# Editing a nanobody against a phosphohexomutase C-terminal domain protein

Target sequence: MVAVAFVLDLLSCRQERLSDVVQRFPPLVFKKIKVPILPEKMYRLMSRLEKELAAKNPDVTDGLTITQPKLWFNIRPSSTEFILRIFIEGEEEQAVEQVSRELEELISQ

Starting nanobody (VHH): QVQLVESGGALVQPGGSLRLSCAASGFTLSYYTLRWYRQAPGKEREWVAGMKYLTGATSYEDSVKGRFTISRDDARNTVYLQMNSLKPEDTAVYYCNVEGLGDYWGQGTQVTVSS

Modelled complex:
């Protein structure tokens, strides 16, 4: 009885602290974007993006992937669909939206 | 909570140099376009310098080009404004700002250029 009540007290206290801990790890936000691109422009666009983003040390094994502590994104051509596929995931919703806007602006240049 | 704290303002003679700092907390500064503004007494706040997140491209208001340099230190979550060849016209309260986070402003840091 006493041990069980003590364990239930600990779980109750831990449950309150668990909800506090969960608030420190906000849900991840992600966004998927498709940008139509003419096939004849695809190579030049990907080459330009690699140059423009060089300071972010992109991983080029699957398009362009940039990974940072709390946000990552990938840009990948689809030759069968004539689009760029963009995936953005991060901890801060406003940062994901800002990166999305900057990517679309950069692509449309 | 989101905070921006500017520092480094001082009284300097014309031709002098200052480096302003803007420390951010409650968000990751490096994922946003960064801006510096200034406000002279009786005037509206005006844009001074900016730096894009993705490309790192910098831009400057015409009157400060070649004299001011924006930079950042992501490890310290801080943006800087290096101000060289200061003129009396640069006298103002300087503010940093982050595009896309709404209307968050610090108290600013006073720069006074006077002989």
């Amino acid at each position: 009885m006493v041990a069980v009540a003590f364990v239930l007290d600990l779980l109750s206290c831990r449950q309150e602290r668990l909800s506090d801990v969960v608030q420190r790890f906000p849900p991840l936000v992600f966004k998927k974007i498709k940008v139509p691109i003419l096939p004849e422009k695809m190579y030049r666009l990907m080459s330009r993006l690699e140059k423009e983003l060089a300071a972010k040390n992109p991983d080029v094994t699957d398009g362009l992937t940039i990974t940072q502590p709390k946000l990552w994104f990938n840009i990948r051509p689809s030759s069968t669909e004539f689009i760029l596929r963009i995936f953005i995931e991060g901890e801060e919703e406003q940062a994901v939206e800002q990166v999305s806007r900057e990517l679309e602006e950069l692509i449309s240049q | 909570q989101v905070q921006l704290v500017e520092s480094g303002g001082a009284l300097v003679q014309p031709g002098g140099s200052l480096r302003l700092s803007c420390a951010a907390s409650g968000f990751t500064l490096s994922y946003y376009t960064l801006r510096w503004y200034r406000q002279a007494p009786g005037k509206e706040r005006e844009w001074v310098a900016g730096m894009k997140y993705l490309t790192g491209a910098t831009s400057y208001e015409d009157s400060v080009k070649g004299r001011f340099t924006i930079s950042r230190d992501d490890a310290r979550n801080t943006v800087y404004l290096q101000m060289n060849s200061l003129k009396p016209e640069d006298t103002a309260v300087y503010y940093c700002n982050v595009e896309g986070l709404g209307d968050y402003w610090g108290q600013g840091t006073q720069v006074t250029v006077s002989s």

The target was an alpha-D-phosphohexomutase C-terminal domain-containing protein from Candidatus Aminicenantes bacterium, possibly a single domain of it. The site included the target helix spanning Q94 to L106, the nearby E92, and neighbouring residues L53, K56, Q68, K70, L71 and F73.

Effects on binding were predictions drawn from computer-generated structures, and nothing was measured. Numbering runs sequentially along each chain rather than following an antibody scheme.

## L101R

With L101R in CDR3, predicted binding was essentially unchanged. Leucine had rested against target Q94, and arginine kept that contact while adding a salt bridge to target E92. The charge pair brought no evident benefit, so the starting sequence remained the working design.

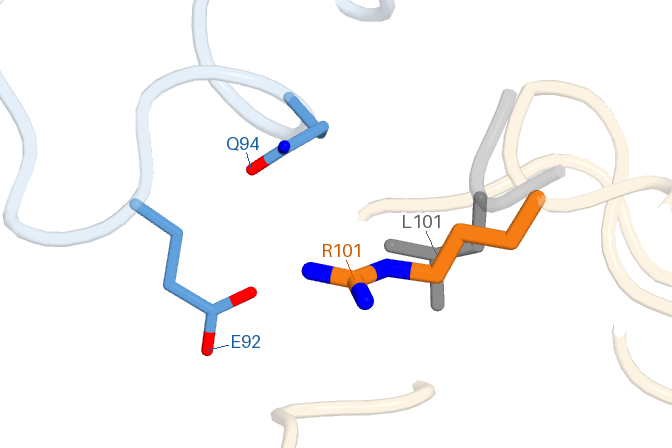
L101R beside target E92 and Q94, with the old side chain gray, the new one orange and target residues blue. Each close-up shows one of several predicted models, with close polar atoms joined by dashes; the text goes by what most predictions agree on, which may be fewer bonds.

## Y32L

The CDR1 edit Y32L left predicted binding about level and was not kept. Leucine still touched target Q94 and Q98 but lacked tyrosine's hydrogen bonds to target E92 and the A95 backbone. New hydrogen bonds from binder T33 and E99 to target Q98 may have offset these losses.

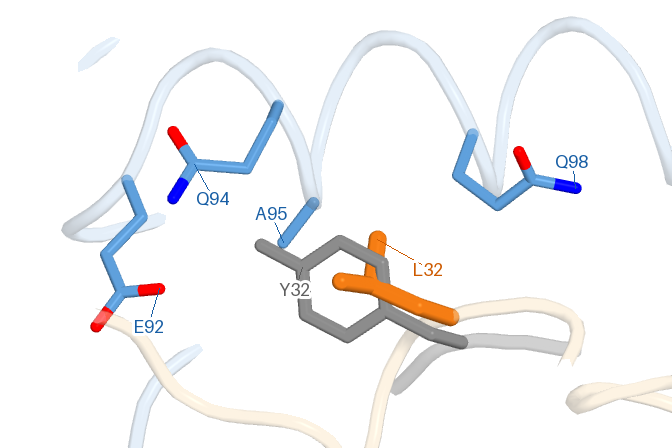
Y32L with target E92, Q94, A95 and Q98.

## Y53K

The CDR2 variant Y53K was predicted to bind far worse. Tyrosine had lain against target K56, Q68 and V99, hydrogen-bonding to Q68 through its side chain and to K56 and E102 through its backbone. The variant could not be placed reliably. Losing the ring and putting a positive charge beside target K56 were plausible causes.

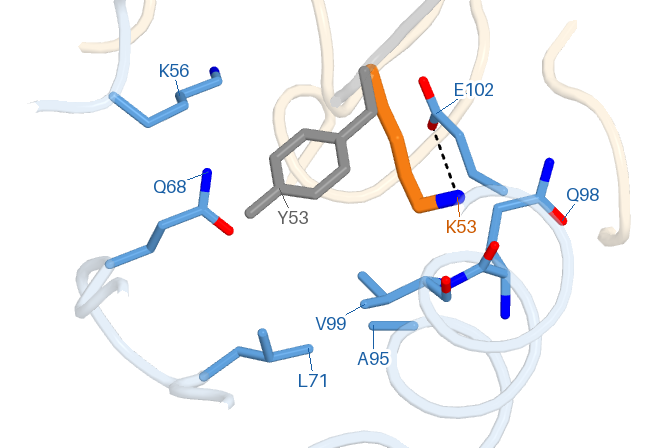
Y53K among target residues including K56, Q68, V99 and E102.

## T55Y

Predicted binding was reduced by T55Y in CDR2. The compact threonine had sat against target L106, whereas tyrosine gave no dependable binding geometry. The ring may have been too bulky there.

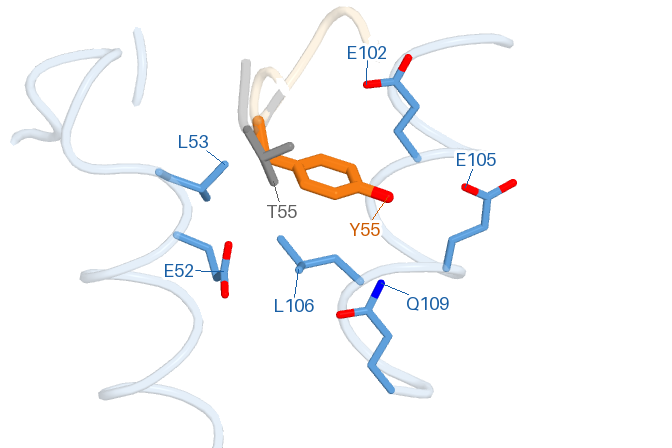
T55Y near target E52, L53, E105 and L106.

## Y53R

The modelled interface deteriorated with Y53R, and the variant's placement was uncertain. Like lysine, arginine replaced a ring that covered target V99 with a flexible, positive side chain, probably a poor neighbour for target K56.

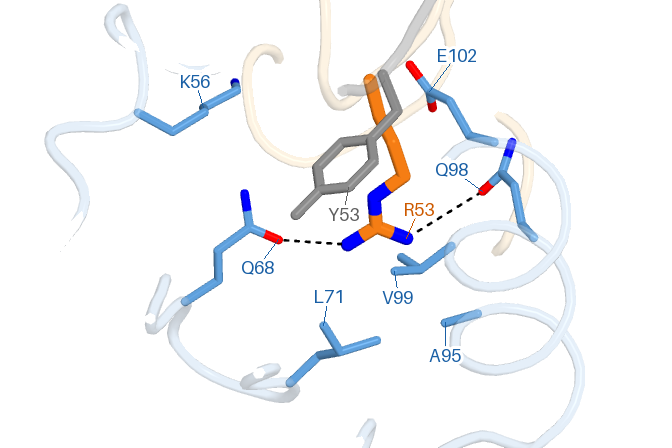
Y53R with target K56, Q68, V99 and E102 nearby.

## E99F

E99F in CDR3 sharply reduced predicted binding. Glutamate had only grazed target Q98, so its contacts did not explain the loss, and the variant yielded no trustworthy model. A large hydrophobic ring may have crowded the interface or reshaped the loop.

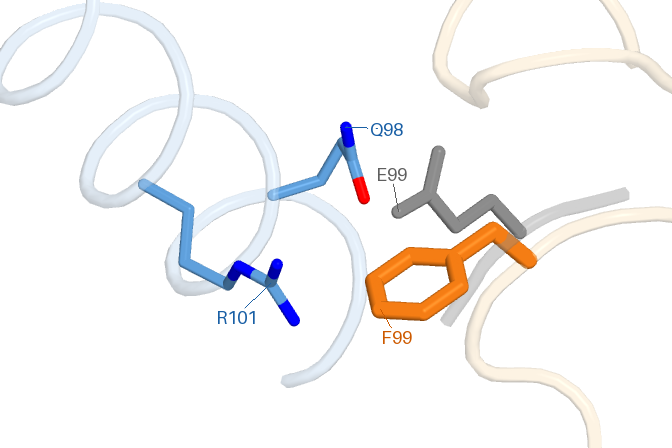
E99F beside target Q98 and R101.

## Y53F

Y53F was predicted to bind about as well as the working design, which kept its tyrosine. Phenylalanine preserved the packing against target K56 and V99 and the backbone hydrogen bonds. Contact with target Q68 disappeared, as did the bond from binder T33 to target E102. The ring thus appeared to matter more than its hydroxyl.

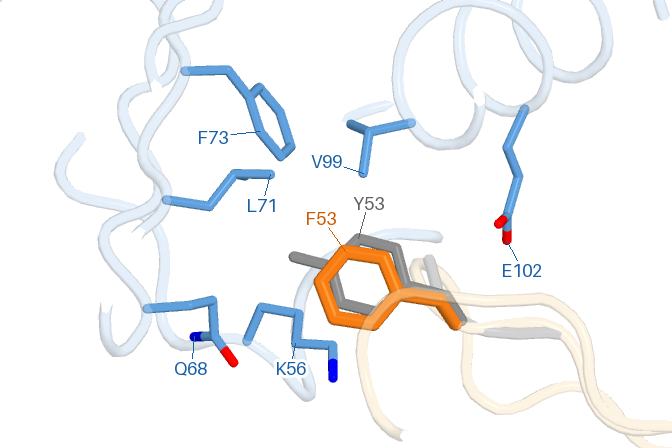
Y53F among target K56, Q68, L71, F73, V99 and E102.

## L101I

Predicted binding held steady with L101I, which was not adopted. Isoleucine met target Q94 just as leucine had, suggesting that this contact was insensitive to side-chain branching.

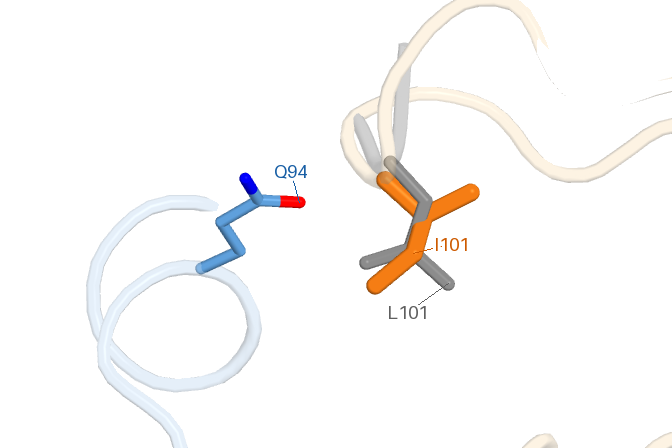
L101I next to target Q94.

## L54S

With L54S in CDR2, the modelled interface deteriorated severely. Leucine had nestled among target L53, F73, E102 and L103, with its backbone hydrogen-bonded to E102. No reliable complex emerged for serine, which was probably too small and polar to fill this largely hydrophobic pocket.

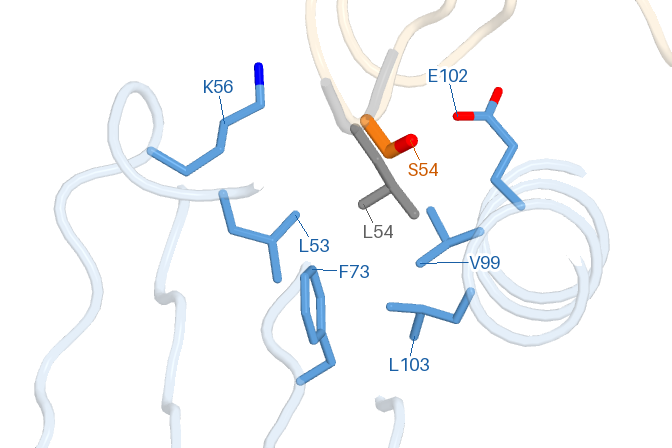
L54S laid onto the earlier design's pose, near target L53, F73, E102 and L103.

## L54Y

L54Y was predicted to bind far worse, and its position on the target was unresolved. A larger side chain served no better than a smaller one. The space between target L53, F73 and L103 perhaps could not accept a long, rigid ring with a polar tip.

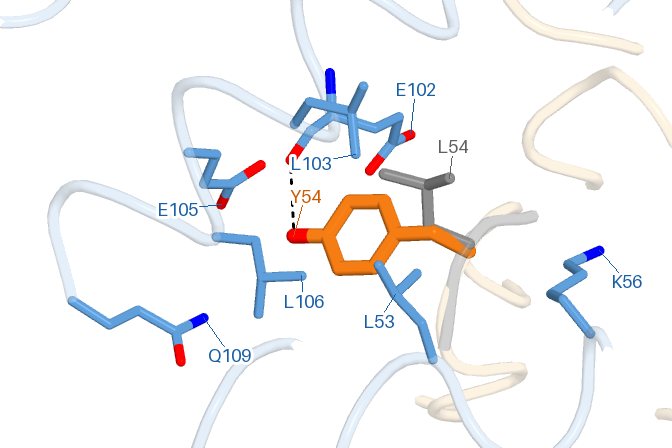
L54Y with target L53, K56, E102, L103 and L106.

## G100A

Predicted binding was greatly improved by G100A in CDR3, and this variant became the working design. Glycine had only brushed target Q94, Q98 and R101, while alanine packed against Q94. The backbones of binder Y31 and T33 gained hydrogen bonds to target Q98. Binder Y53 reached target L71 but lost its backbone bond to target E102.

The added methyl group may have filled a small gap and restrained the loop, helping CDR1 settle against the helix.

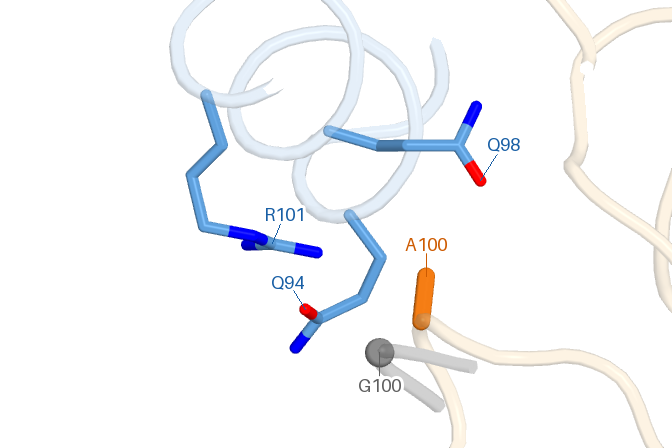
G100A beside target Q94, Q98 and R101.

## L101R on the G100A background

Added to the new working design, L101R was predicted to bind worse and was dropped. Arginine again kept the target Q94 contact and formed a salt bridge with target E92. This time, binder T28 lost a hydrogen bond to E92, and binder Y53 lost contact with target F73. An edit that had been neutral may have disturbed the fit established with alanine next door.

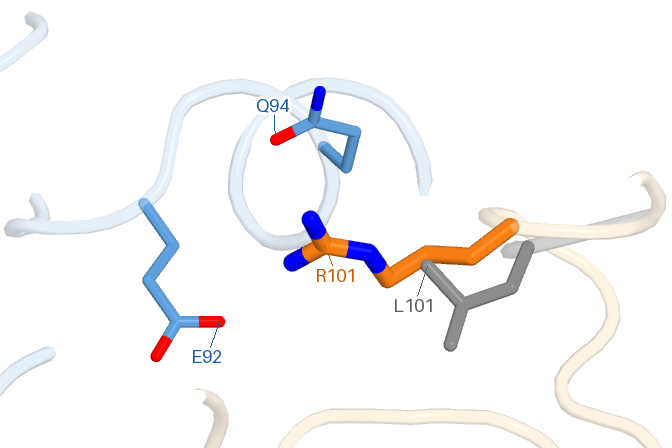
L101R with target E92 and Q94.

## L54H

L54H caused a large fall in predicted binding and left no convincing bound arrangement. Histidine is closer to leucine in size than tyrosine is, but it is flat and polar. Together, the edits here suggested that target L53, F73 and L103 favored both leucine's shape and its hydrophobicity.

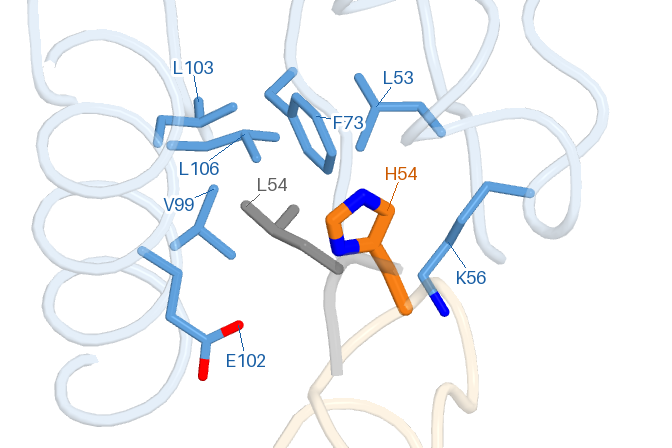
L54H laid onto the earlier design's pose, near target L53, F73, V99 and L103.

## T28D

The CDR1 variant T28D was predicted to bind better and became the working design, with G100A retained. Threonine had hydrogen-bonded to target E92 through both side chain and backbone, whereas aspartate only skimmed target K70. Binder Y32 also lost its bond to the target A95 backbone and its packing with target Q98, and binder Y53 lost contact with target F73.

These losses did not explain the gain. Attraction between aspartate and target K70 was possible, although no salt bridge was modelled.

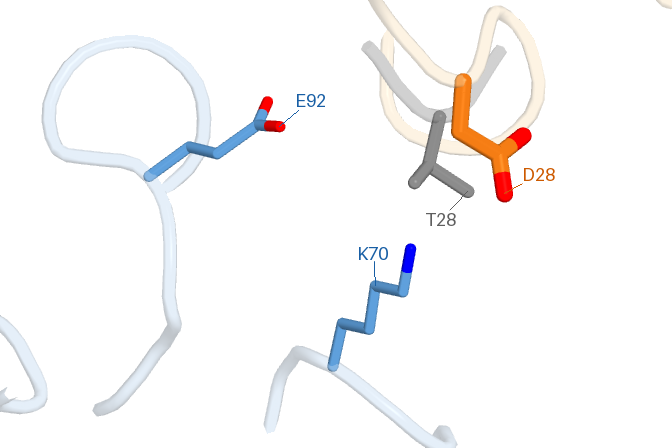
T28D near target K70 and E92.

## A100G

Restoring glycine with A100G greatly reduced predicted binding, so alanine stayed. Its packing against target Q94 and Q98 was lost, along with the backbone bonds from binder Y31 and T33 to Q98 and the contact between binder Y53 and target L71. New contacts, including binder Y53 with target E102, did not compensate. The reversal supported the idea that alanine helped seat the other loops.

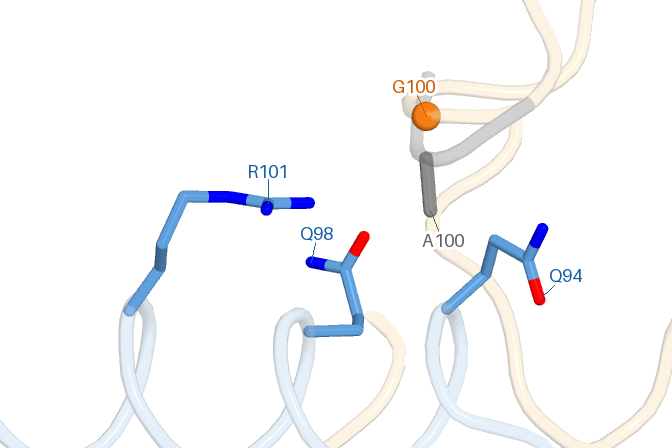
A100G beside target Q94, Q98 and R101.

## T55K

The modelled interface deteriorated markedly with T55K, which was discarded. Lysine still touched target L106, and binder D28 even gained a salt bridge to target K70, while binder Y53 lost its packing with target L71. The contacts offered no clear cause, but, as with tyrosine, a longer side chain may have displaced CDR2.

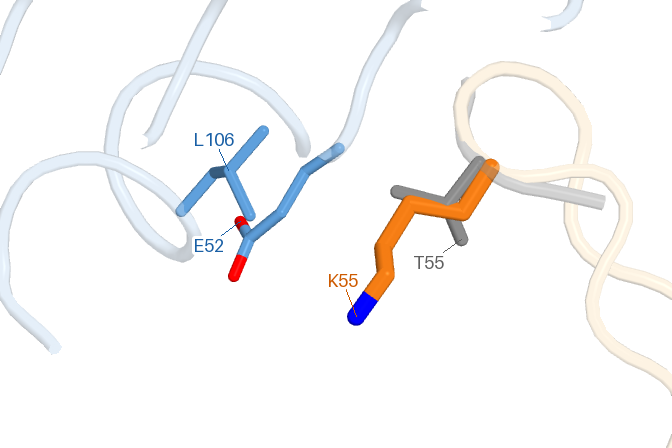
T55K near target E52 and L106.

## Y53L

Y53L was predicted to bind far worse and was not kept. Tyrosine had spanned target K56, L71 and V99 and hydrogen-bonded to target Q68, while the leucine variant had no well-defined placement. Since leucine is uncharged, repulsion could not explain every loss at this position. A need for a broad aromatic surface fitted all the edits tried.

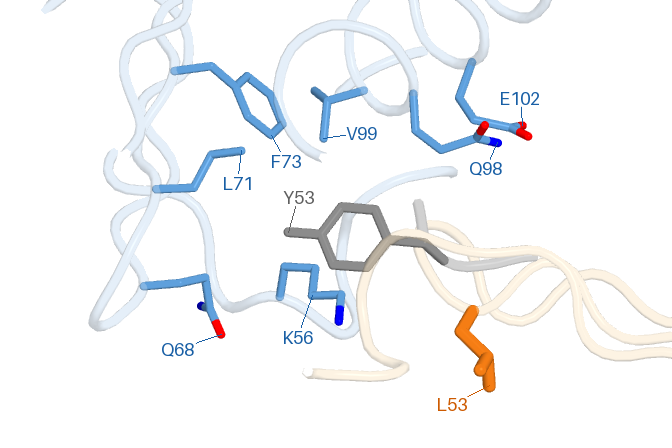
Y53L among target K56, Q68, L71, F73 and V99.

## The design with T28D and G100A

The best design carried T28D and G100A. It was predicted to bind far better than the start, and its interface was modelled with confidence.

Final sequence: QVQLVESGGALVQPGGSLRLSCAASGFDLSYYTLRWYRQAPGKEREWVAGMKYLTGATSYEDSVKGRFTISRDDARNTVYLQMNSLKPEDTAVYYCNVEALGDYWGQGTQVTVSS

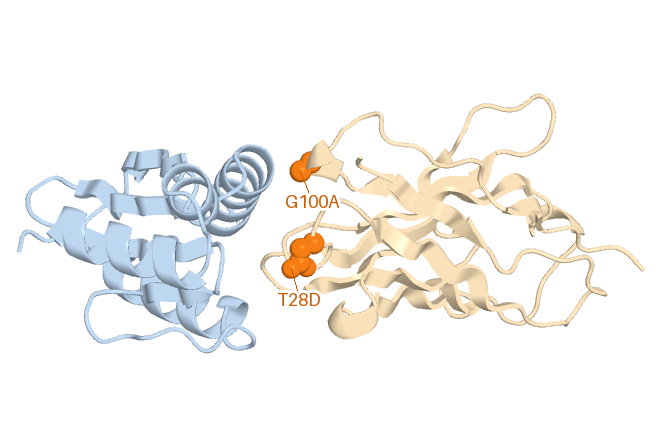
The whole final complex, with the target pale blue, the binder pale orange and the T28D and G100A side chains as orange spheres.

## What this target wants from a binder

The predictions favored a CDR2 anchor with an aromatic ring at binder position 53, covering target K56, L71 and V99, and leucine at 54, among target L53, F73 and L103. A compact threonine at binder 55 suited target L106. In CDR3, alanine at 100 was strongly preferred to glycine against target Q94 and Q98. Aspartate was preferred to threonine at binder 28, for unclear reasons.

Around this core, binder Y31 lay against target Q68, K70 and L71, binder T33 hydrogen-bonded to target Q98 and E102, and binder K52 paired with target E105, although none was tested by an edit. Binder positions 32 and 101 tolerated leucine and isoleucine, respectively.

The predictions argued against non-aromatic residues at binder 53, small polar or aromatic residues at 54, long or bulky ones at 55, and phenylalanine at 99. Arginine at 101 added a salt bridge without improving predicted binding, suggesting that close fit mattered more here than extra charge pairs.